The target is an archaeal L-threonylcarbamoyladenylate synthase.

Target sequence: MISITEARKEIQNGRIVVYPTDTVWGMGCDPFNQTAVEKLFQVKGKEEDGLSIMLNHSSIIGDYCDVNQAAEKIIKEFLPGPITLILRSKRTFAKGVTRDGNIAVRIPSNRTALELAKESPVITTSVNKHNSEIVKSMDEAILTFGSQCVYLDGEKPMGIESTIIDLTQDKPEIKRIGALYSSILEGIIEF

Starting minibinder sequence: DIAEQAMEAGFDLELLGKQYKAYRRKWKKQLENGEITYDEFVQKLGEVARRLYEEHIERYRRQ

Modelled complex:
Amino acid sequence: MISITEARKEIQNGRIVVYPTDTVWGMGCDPFNQTAVEKLFQVKGKEEDGLSIMLNHSSIIGDYCDVNQAAEKIIKEFLPGPITLILRSKRTFAKGVTRDGNIAVRIPSNRTALELAKESPVITTSVNKHNSEIVKSMDEAILTFGSQCVYLDGEKPMGIESTIIDLTQDKPEIKRIGALYSSILEGIIEF
Amino acid sequence: DIAEQAMEAGFDLELLGKQYKAYRRKWKKQLENGEITYDEFVQKLGEVARRLYEEHIERYRRQ
């Protein structure tokens, strides 16, 4: 296990860090580092298919993404929290991070995750090999990835993946039902 | 996954969402009033989400 300060240095050095989020264990690297992103896909055994970025605070989302009125409403009501927003990117990330000019954004309600992203965005994706179940503990993550990653422990996830909302089109669209899915959430995104 | 298990077990996700949102509103007001820090706000949200999900799942599975 490493400290938060060490973990931020490992991200800066192109390493893959496993860390807790509010939803599930996350793994990630620097979204602007092409070599790190390619290594992440290689380690997971997956082709490039878009990734999520984790940000420290909602106030900086506009530096990375277009934020429309629907997004502003959901950000106010649910972030930080276990919801992923797909938004149009304003930045050039490493190849494989965006998909069709769009990017998934998280601001986890987990202090360790937010401290990791304190100085810059961090890739966040589930901790698993492609087509395998998401790990349920730090011990499983270590068993699965060994020395291919470094490991940052903290407050445990709830064990439920985020709800994913696509906000890139005229009407919001639920892409995945997960944590906090409810008629209240649907009512907010119905326009 | 727990969300799917909850739905299959007849678990009321709408009630859970309303409970979470009530806590969030309370703590967001405290944050805005300077009564808690951003770090405390984040910690409270993560803790309550995990607790509510565990309590609702445990209640339905162990009746």
């Amino acid at each position: 296990m490493i400290s938060i300060t060490e973990a931020r240095k490992e991200i800066q050095n192109g390493r893959i860090v496993v860390y807790p989020t509010d939803t599930v264990w996350g793994m990630g690297c620097d979204p602007f580092n092409q070599t790190a992103v390619e290594k992440l896909f290689q380690v997971k055994g997956k082709e490039e298919d878009g990734l999520s970025i984790m940000l420290n605070h909602s106030s900086i989302i506009g530096d990375y993404c277009d934020v429309n009125q629907a997004a502003e409403k959901i950000i106010k009501e649910f972030l930080p929290g276990p919801i992923t927003l797909i938004l149009r990117s304003k930045r050039t990330f490493a190849k494989g991070v965006t998909r069709d000019g769009n990017i998934a954004v998280r601001i986890p309600s987990n202090r360790t995750a937010l401290e990791l992203a304190k100085e810059s965005p961090v890739i966040t994706t589930s901790v698993n090999k492609h087509n395998s179940e998401i790990v349920k503990s730090m011990d499983e993550a270590i068993l699965t990835f060994g020395s291919q990653c470094v490991y940052l422990d903290g407050e445990k996830p709830m064990g439920i993946e985020s709800t994913i909302i696509d906000l890139t089109q005229d009407k919001p669209e639920i892409k995945r039902i997960g944590a906090l899915y409810s008629s209240i959430l649907e009512g907010i995104i119905e326009f | 996954d727990i969300a799917e298990q909850a739905m299959e077990a007849g678990f009321d996700l709408e009630l859970l969402g309303k409970q979470y949102k009530a806590y969030r509103r309370k703590w967001k007001k405290q944050l805005e009033n300077g009564e808690i820090t951003y770090d405390e706000f984040v910690q409270k949200l993560g803790e309550v989400a995990r607790r509510l999900y565990e309590e609702h799942i445990e209640r339905y599975r162990r009746q």

However plausible they look, the structures and binding effects described here are computed predictions, and none has been measured.

Round 1 changes Ile2 to Thr and Arg24 to Asp; the binder is now predicted to bind the target more readily. Binder Ile2 lies against target Ile160, whereas Thr2 only grazes Glu161. Asp24 gives up the arginine's hydrogen bonds to the target backbone at Lys76, Glu77, Leu79 and Pro80. Meanwhile, binder Tyr20 reaches target Pro82, and binder Lys28 bonds to the backbone of target Glu77. This resettling may compensate, but the contacts do not clearly explain the gain. Both substitutions enter the baseline.

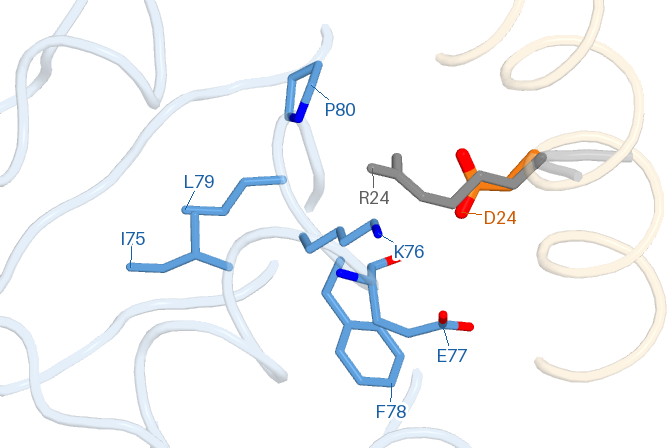
Arg24 to Asp beside target Ile75 through Pro80, with the old side chain gray, the new one orange and target residues blue. Throughout, dashed lines are the polar contacts of just the one model drawn; some don't hold up in repeat predictions, and the text doesn't count them.

In round 2, looking at Asp1 to Met, the predicted binding verdict is neutral. Binder Asp1, in the terminal loop, holds a negative charge near target Glu161. Methionine removes that likely repulsion but only brushes target Gly159 and Ile160, and binder Gln43 loses a hydrogen bond to target Arg111. The baseline stays.

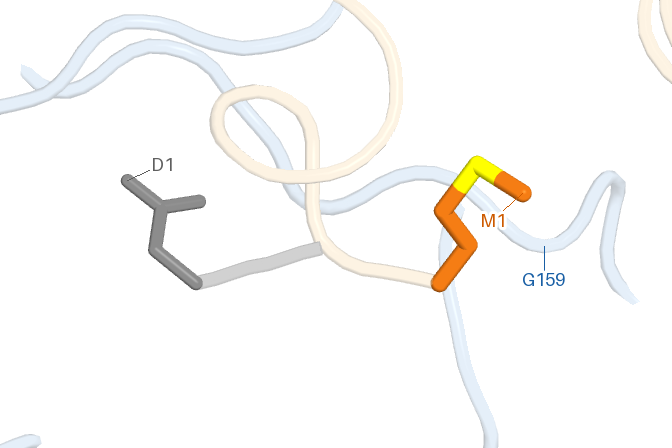
Asp1 to Met near target Gly159, with the old binder laid onto the new pose.

For round 3, my expectation from the modelling is that Asp1 to Ala with Ala3 to Met leaves binding about unchanged. Binder Ala1 has no lasting contact. In the first helix, Met3 rests against target Ile160, Ile177 and Gly178, which Ala3 only skims. The added contact brings no net benefit, and neither substitution is kept.

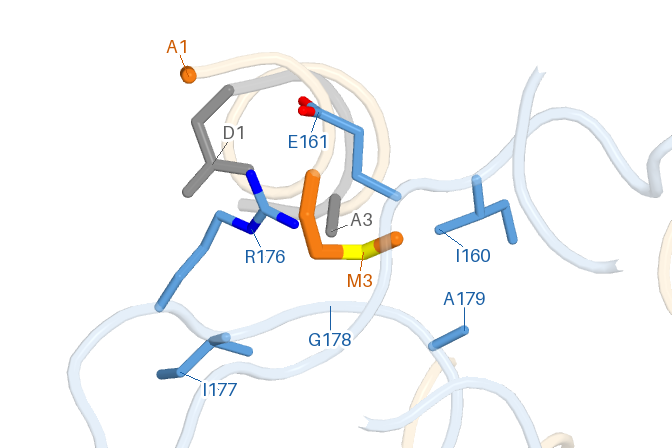
Ala3 to Met and Asp1 to Ala, with target Ile160, Glu161 and Arg176 through Ala179.

In round 4, our calculations indicate that Tyr53 to Val is neutral toward complex formation. From the binder's third helix, the tyrosine covers target Met158, Gly159 and Ile160. Valine keeps only Met158, while binder Glu14 gains hydrogen bonds to target Ser183. A small nonpolar side chain appears sufficient here, though the baseline retains tyrosine.

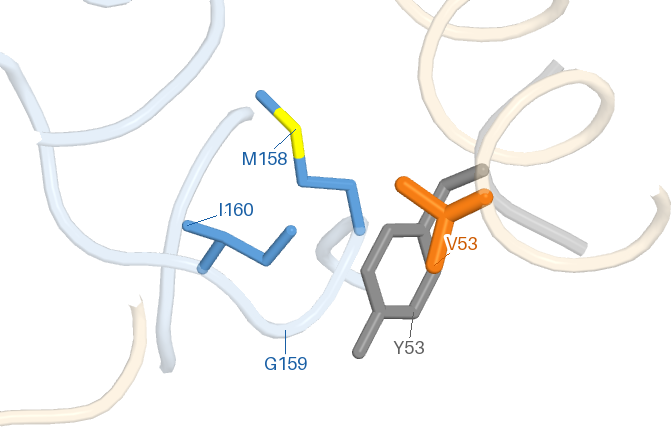
Tyr53 to Val beside target Met158, Gly159 and Ile160.

Round 5 changes Tyr53 to His; the binder is now predicted to bind far less readily. Histidine still meets target Met158 and Ile160 and adds a hydrogen bond to the Met158 backbone. Since valine is tolerated, lost bulk is an unlikely cause. Burying a polar ring between nonpolar side chains may cost more than the bond returns. The substitution is dropped.

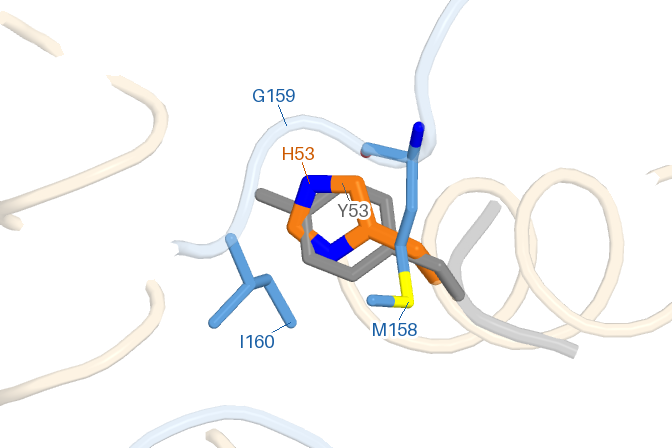
Tyr53 to His beside target Met158, Gly159 and Ile160.

Looking at Lys21 to Leu in round 6, the computed binding verdict is unfavorable. Lys21, in the binder's second helix, forms a salt bridge with target Glu77, bonds to its backbone and lies against Phe78. Leucine preserves only the Phe78 contact, suggesting that lysine's charged tip matters. The baseline keeps Lys21.

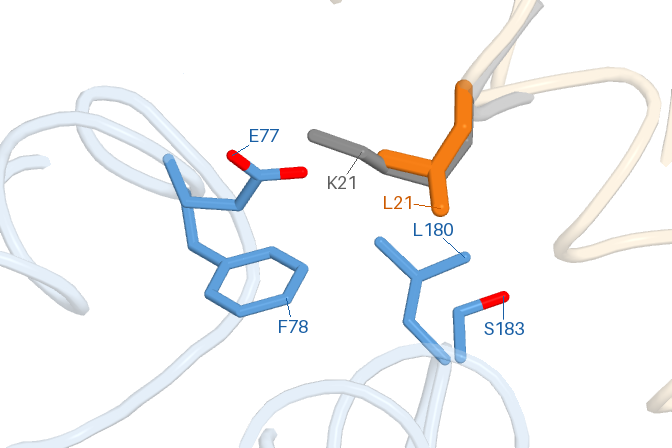
Lys21 to Leu among target Glu77, Phe78, Leu180 and Ser183.

My prediction for round 7 is that Gly17 to His with Asp39 to Lys greatly weakens binding. In the baseline, binder Gly17 sits near target Leu180 and Ser183, and binder Asp39 forms a salt bridge with target Arg111, close to Glu115. The variant cannot be placed reliably on the target, so its contacts are unknown. Crowding by histidine and repulsion between lysine and Arg111 are both possible. Neither substitution is kept.

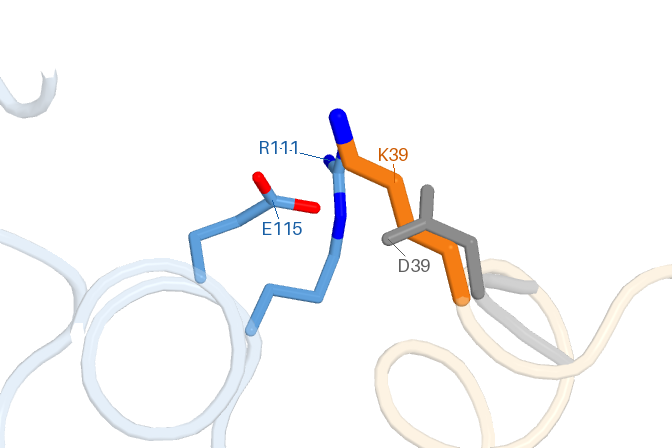
Asp39 to Lys near target Arg111 and Glu115, with the variant laid onto the earlier design's pose.

Our calculations in round 8 indicate that Val42 to Ser disfavors complex formation. Val42, in the binder's third helix, nestles among target Pro80, Ser109, Asn110, Arg111 and Leu114. Serine bonds to the target backbone at Pro108 and Asn110 but loses Arg111 and Leu114. These hydrogen bonds apparently cannot replace the nonpolar fit, and valine stays.

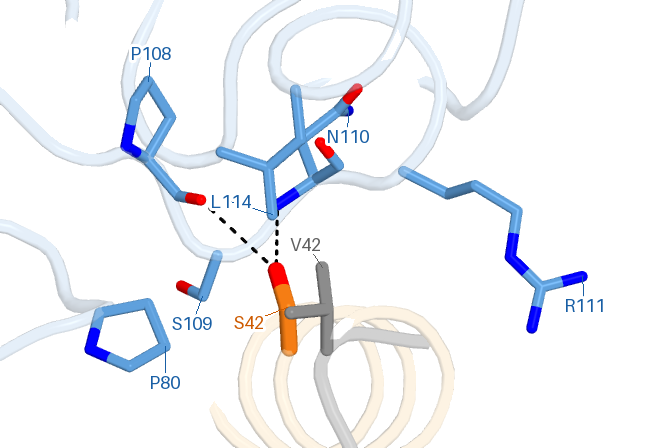
Val42 to Ser among target Pro80, Pro108 through Arg111, and Leu114.

Round 9 changes Leu13 to Asn and Lys28 to Asn, both in the second helix; the modelled binder now binds far less readily. Binder position 13 makes only glancing contact with either side chain. Binder Lys28 bonds to the target backbone at Lys76 and Glu77, while the shorter asparagine finds no stable partner. Lost reach is a plausible cause, although the polar replacement at position 13 could contribute. Both are discarded.

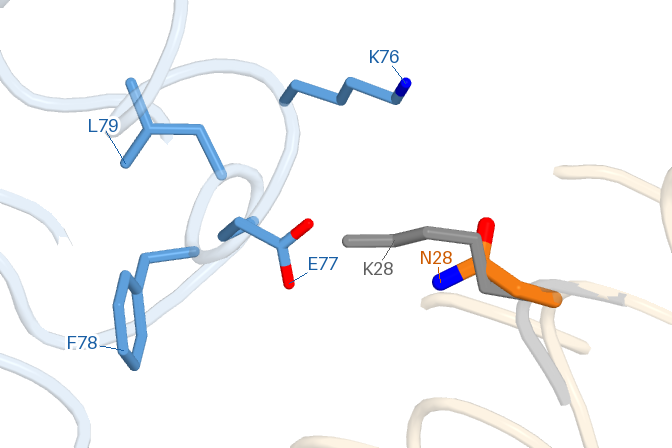
Lys28 to Asn beside target Lys76 through Leu79.

In round 10, looking at Lys21 to Asn with Tyr53 to Met, the predicted binding verdict is strongly unfavorable. Binder Asn21 loses the salt bridge and backbone bond to target Glu77, while binder Met53 still covers target Met158 and Ile160. Round 6 makes the missing lysine the likelier cause, but methionine's share is not isolated. The baseline is unchanged.

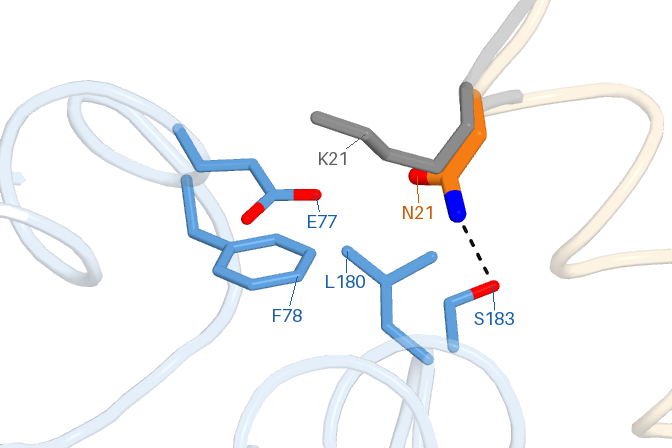
Lys21 to Asn among target Glu77, Phe78, Leu180 and Ser183.

For round 11, my expectation is that Leu16 to Phe with Tyr53 to Val strengthens binding. Leu16, in the binder's second helix, has no persistent target contact, whereas phenylalanine reaches target Met158 and Ala179. Val53 again keeps only Met158 of the tyrosine's partners, and binder Thr2 gains hydrogen bonds to target Glu161. Valine alone is neutral in round 4, which points to the phenyl ring filling nonpolar space, perhaps helped by the room valine leaves. Both join the baseline.

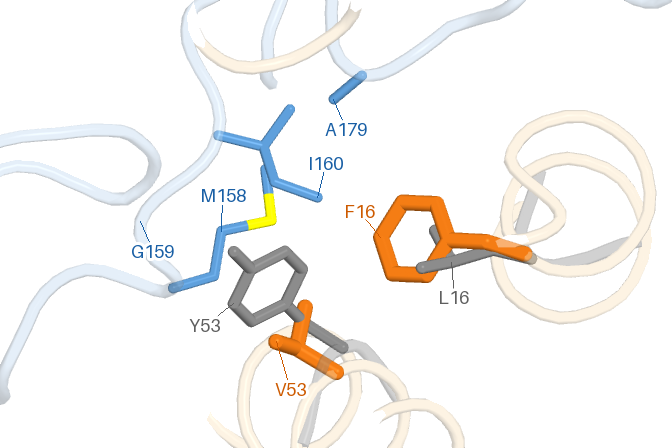
Leu16 to Phe and Tyr53 to Val, with target Met158, Gly159, Ile160 and Ala179.

In round 12, our calculations indicate that Asp1 to Met favors complex formation. The like-charge pairing with target Glu161 disappears, and binder Met1 lies against target Ile160 while its backbone bonds to those of Gly159 and Glu161. Binder Thr2 gives up its bonds to Glu161, but binder Ala6 gains contact with target Ile160, as do binder Phe11 and Leu13 with target Ala179. The same substitution is neutral in round 2, so its value seems to depend on the changes at positions 16 and 53. Met1 is carried forward.

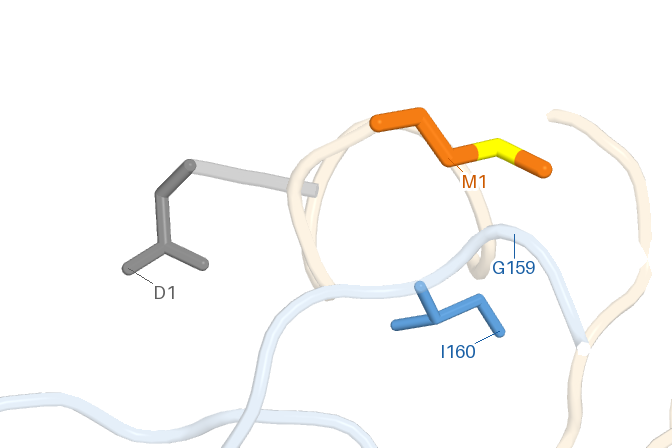
Asp1 to Met near target Gly159 and Ile160, with the old binder laid onto the new pose.

Round 13 changes Ala3 to Trp and Gly17 to Met; the binder is now predicted to bind less readily. Binder Trp3 extends beyond alanine's partner, target Gly178, to Ile160, Ile177 and Ala179. Binder Met17 presses against target Phe78, Leu180, Ser182 and Ile184, where glycine makes little contact. However, binder Met1 and Ala6 lose their packing against target Ile160, and binder Phe11 leaves target Ala179. The bulk may displace a better fit, and neither substitution is kept.

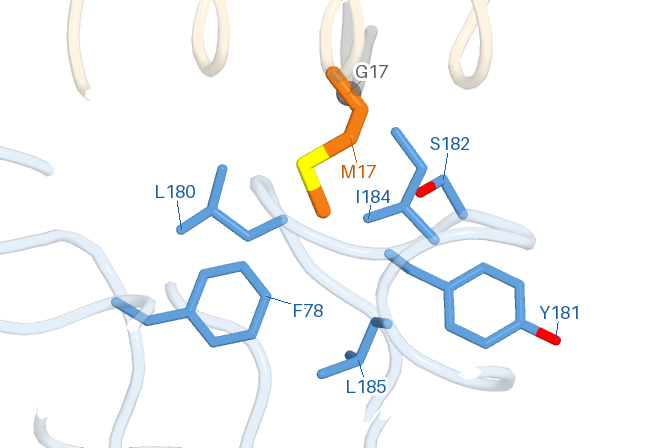
Gly17 to Met among target Phe78, Leu180, Tyr181, Ser182, Ile184 and Leu185.

Looking at Met1 to Leu with Arg25 to Asn in round 14, the computed binding verdict is unfavorable. Binder Leu1 preserves the backbone hydrogen bonds but no longer rests on target Ile160. In the binder's second helix, Asn25 loses the arginine's salt bridge to target Glu77. Either loss could account for the result, and the baseline stands.

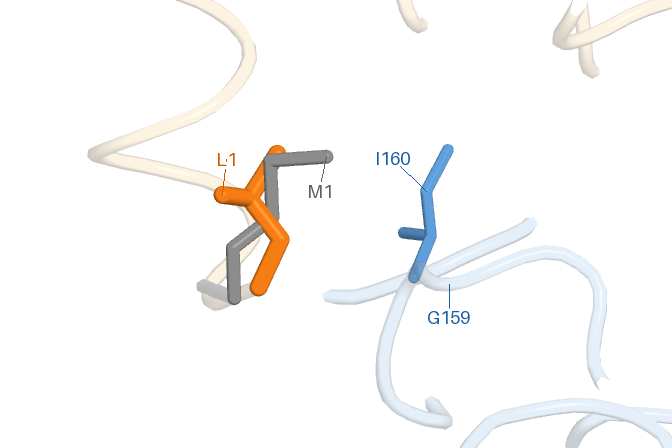
Met1 to Leu beside target Gly159 and Ile160.

My prediction for round 15 is that Lys28 to Met with Gly46 to His greatly weakens binding. Binder Met28 cannot supply lysine's hydrogen bonds to the target backbone at Lys76 and Glu77. In the third helix, Gly46 only skims target Ser109, while histidine bonds to the backbone of Ser109 and Lys156 and meets Asn110 and Glu155. As in round 9, losing Lys28 accompanies a large decline, though crowding at position 46 may share the blame. Both are dropped.

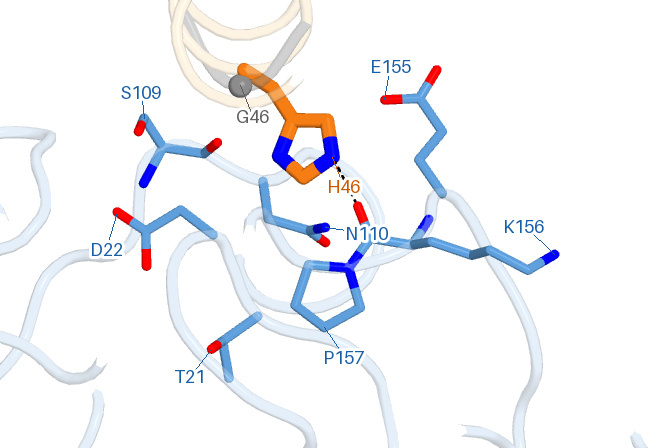
Gly46 to His among target Thr21, Asp22, Ser109, Asn110 and Glu155 through Pro157.

Our calculations in round 16 indicate that Gln5 to Glu with Arg50 to Lys is neutral toward complex formation. Binder position 5 loses only a faint contact with target Glu133. In the third helix, Lys50 still lies along target Lys156 and Met158 but lacks arginine's bond to the Lys156 backbone, which therefore seems dispensable here. The baseline stays as it is.

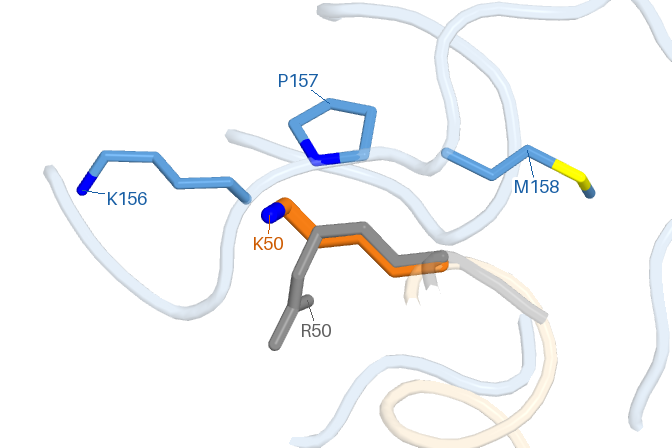
Arg50 to Lys beside target Lys156, Pro157 and Met158.

Round 17 changes Tyr38 to Trp and Leu45 to Arg, both in the third helix; the modelled binder binds about as before. Trp38 keeps target His57 and Pro80 but loses Leu114 and the bond to the Asn56 backbone. Binder Arg45 trades leucine's contact with target Ser109 for hydrogen bonds to the backbone from Glu77 through Pro80, while binder Glu14 loses its bonds to target Ser183. Gains and losses may cancel, and neither substitution is retained.

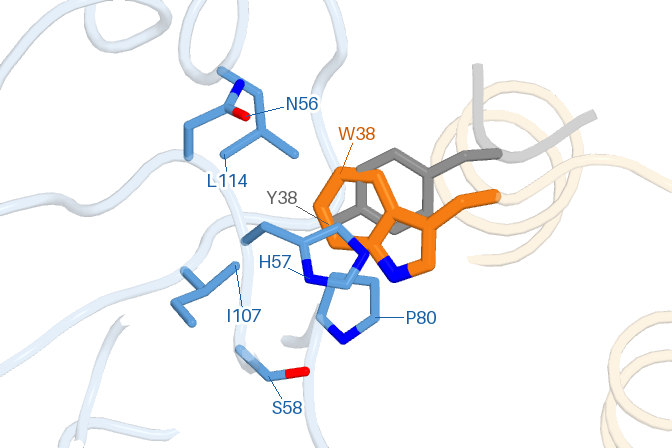
Tyr38 to Trp among target Asn56, His57, Ser58, Pro80, Ile107 and Leu114.

In round 18, looking at Glu14 to Ser with Arg50 to Lys, the predicted binding verdict is unfavorable. Glu14, in the binder's second helix, bonds to both the side chain and backbone of target Ser183, whereas serine only grazes Ser182. Binder Lys50 again keeps its packing without the bond to target Lys156, and binder Met1 and Ala6 slip off target Ile160. Because Lys50 is tolerated in round 16, shortening Glu14 is the likelier cause. Neither is kept.

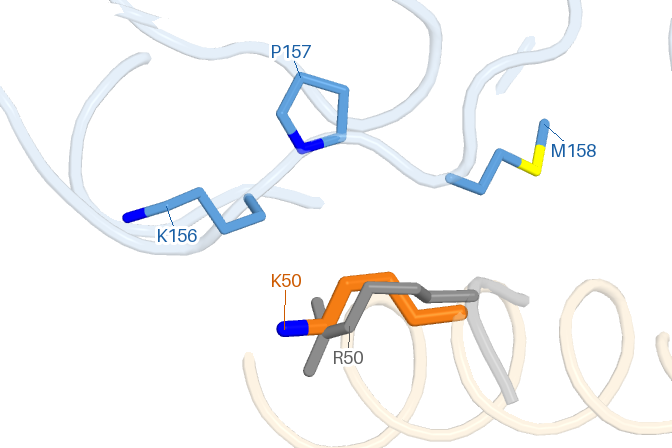
Arg50 to Lys with target Lys156 through Met158.

The best design is the baseline from round 12, predicted to bind far better than the start. It carries Asp1 to Met, Ile2 to Thr, Leu16 to Phe, Arg24 to Asp and Tyr53 to Val.

Final sequence: MTAEQAMEAGFDLELFGKQYKAYDRKWKKQLENGEITYDEFVQKLGEVARRLVEEHIERYRRQ

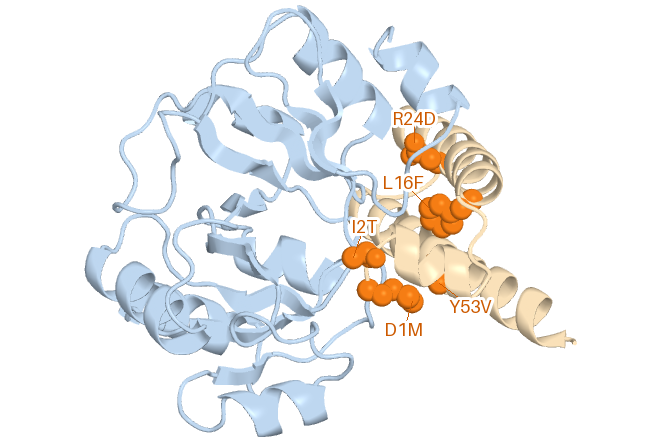
The whole final complex, with the target pale blue, the binder pale orange and side chains that differ from the start as orange spheres.

The predictions favor a binder that covers target Met158, Ile160, Ala179 and Leu180 with well-fitted nonpolar side chains. Here that means phenylalanine at binder position 16 together with a compact valine at 53 and, in that setting, methionine at 1, whose backbone pairs with the target loop. Binder Val42 provides another nonpolar anchor beside target Pro80 and Leu114.

The favored polar contacts use long side chains. Binder Lys21 pairs with target Glu77 and has the clearest support. Paired substitutions also suggest keeping binder Arg25 near that glutamate, binder Lys28 against the backbone of target Lys76 and Glu77, and binder Glu14 against target Ser183.

The predictions disfavor serine at binder position 42, histidine at 53 and removal of the positive charge at 21. They also caution against enlarging Gly17 or Gly46, although those changes occur only alongside others. Extra contacts or hydrogen bonds are not enough to improve predicted binding, especially when existing packing is lost to make them.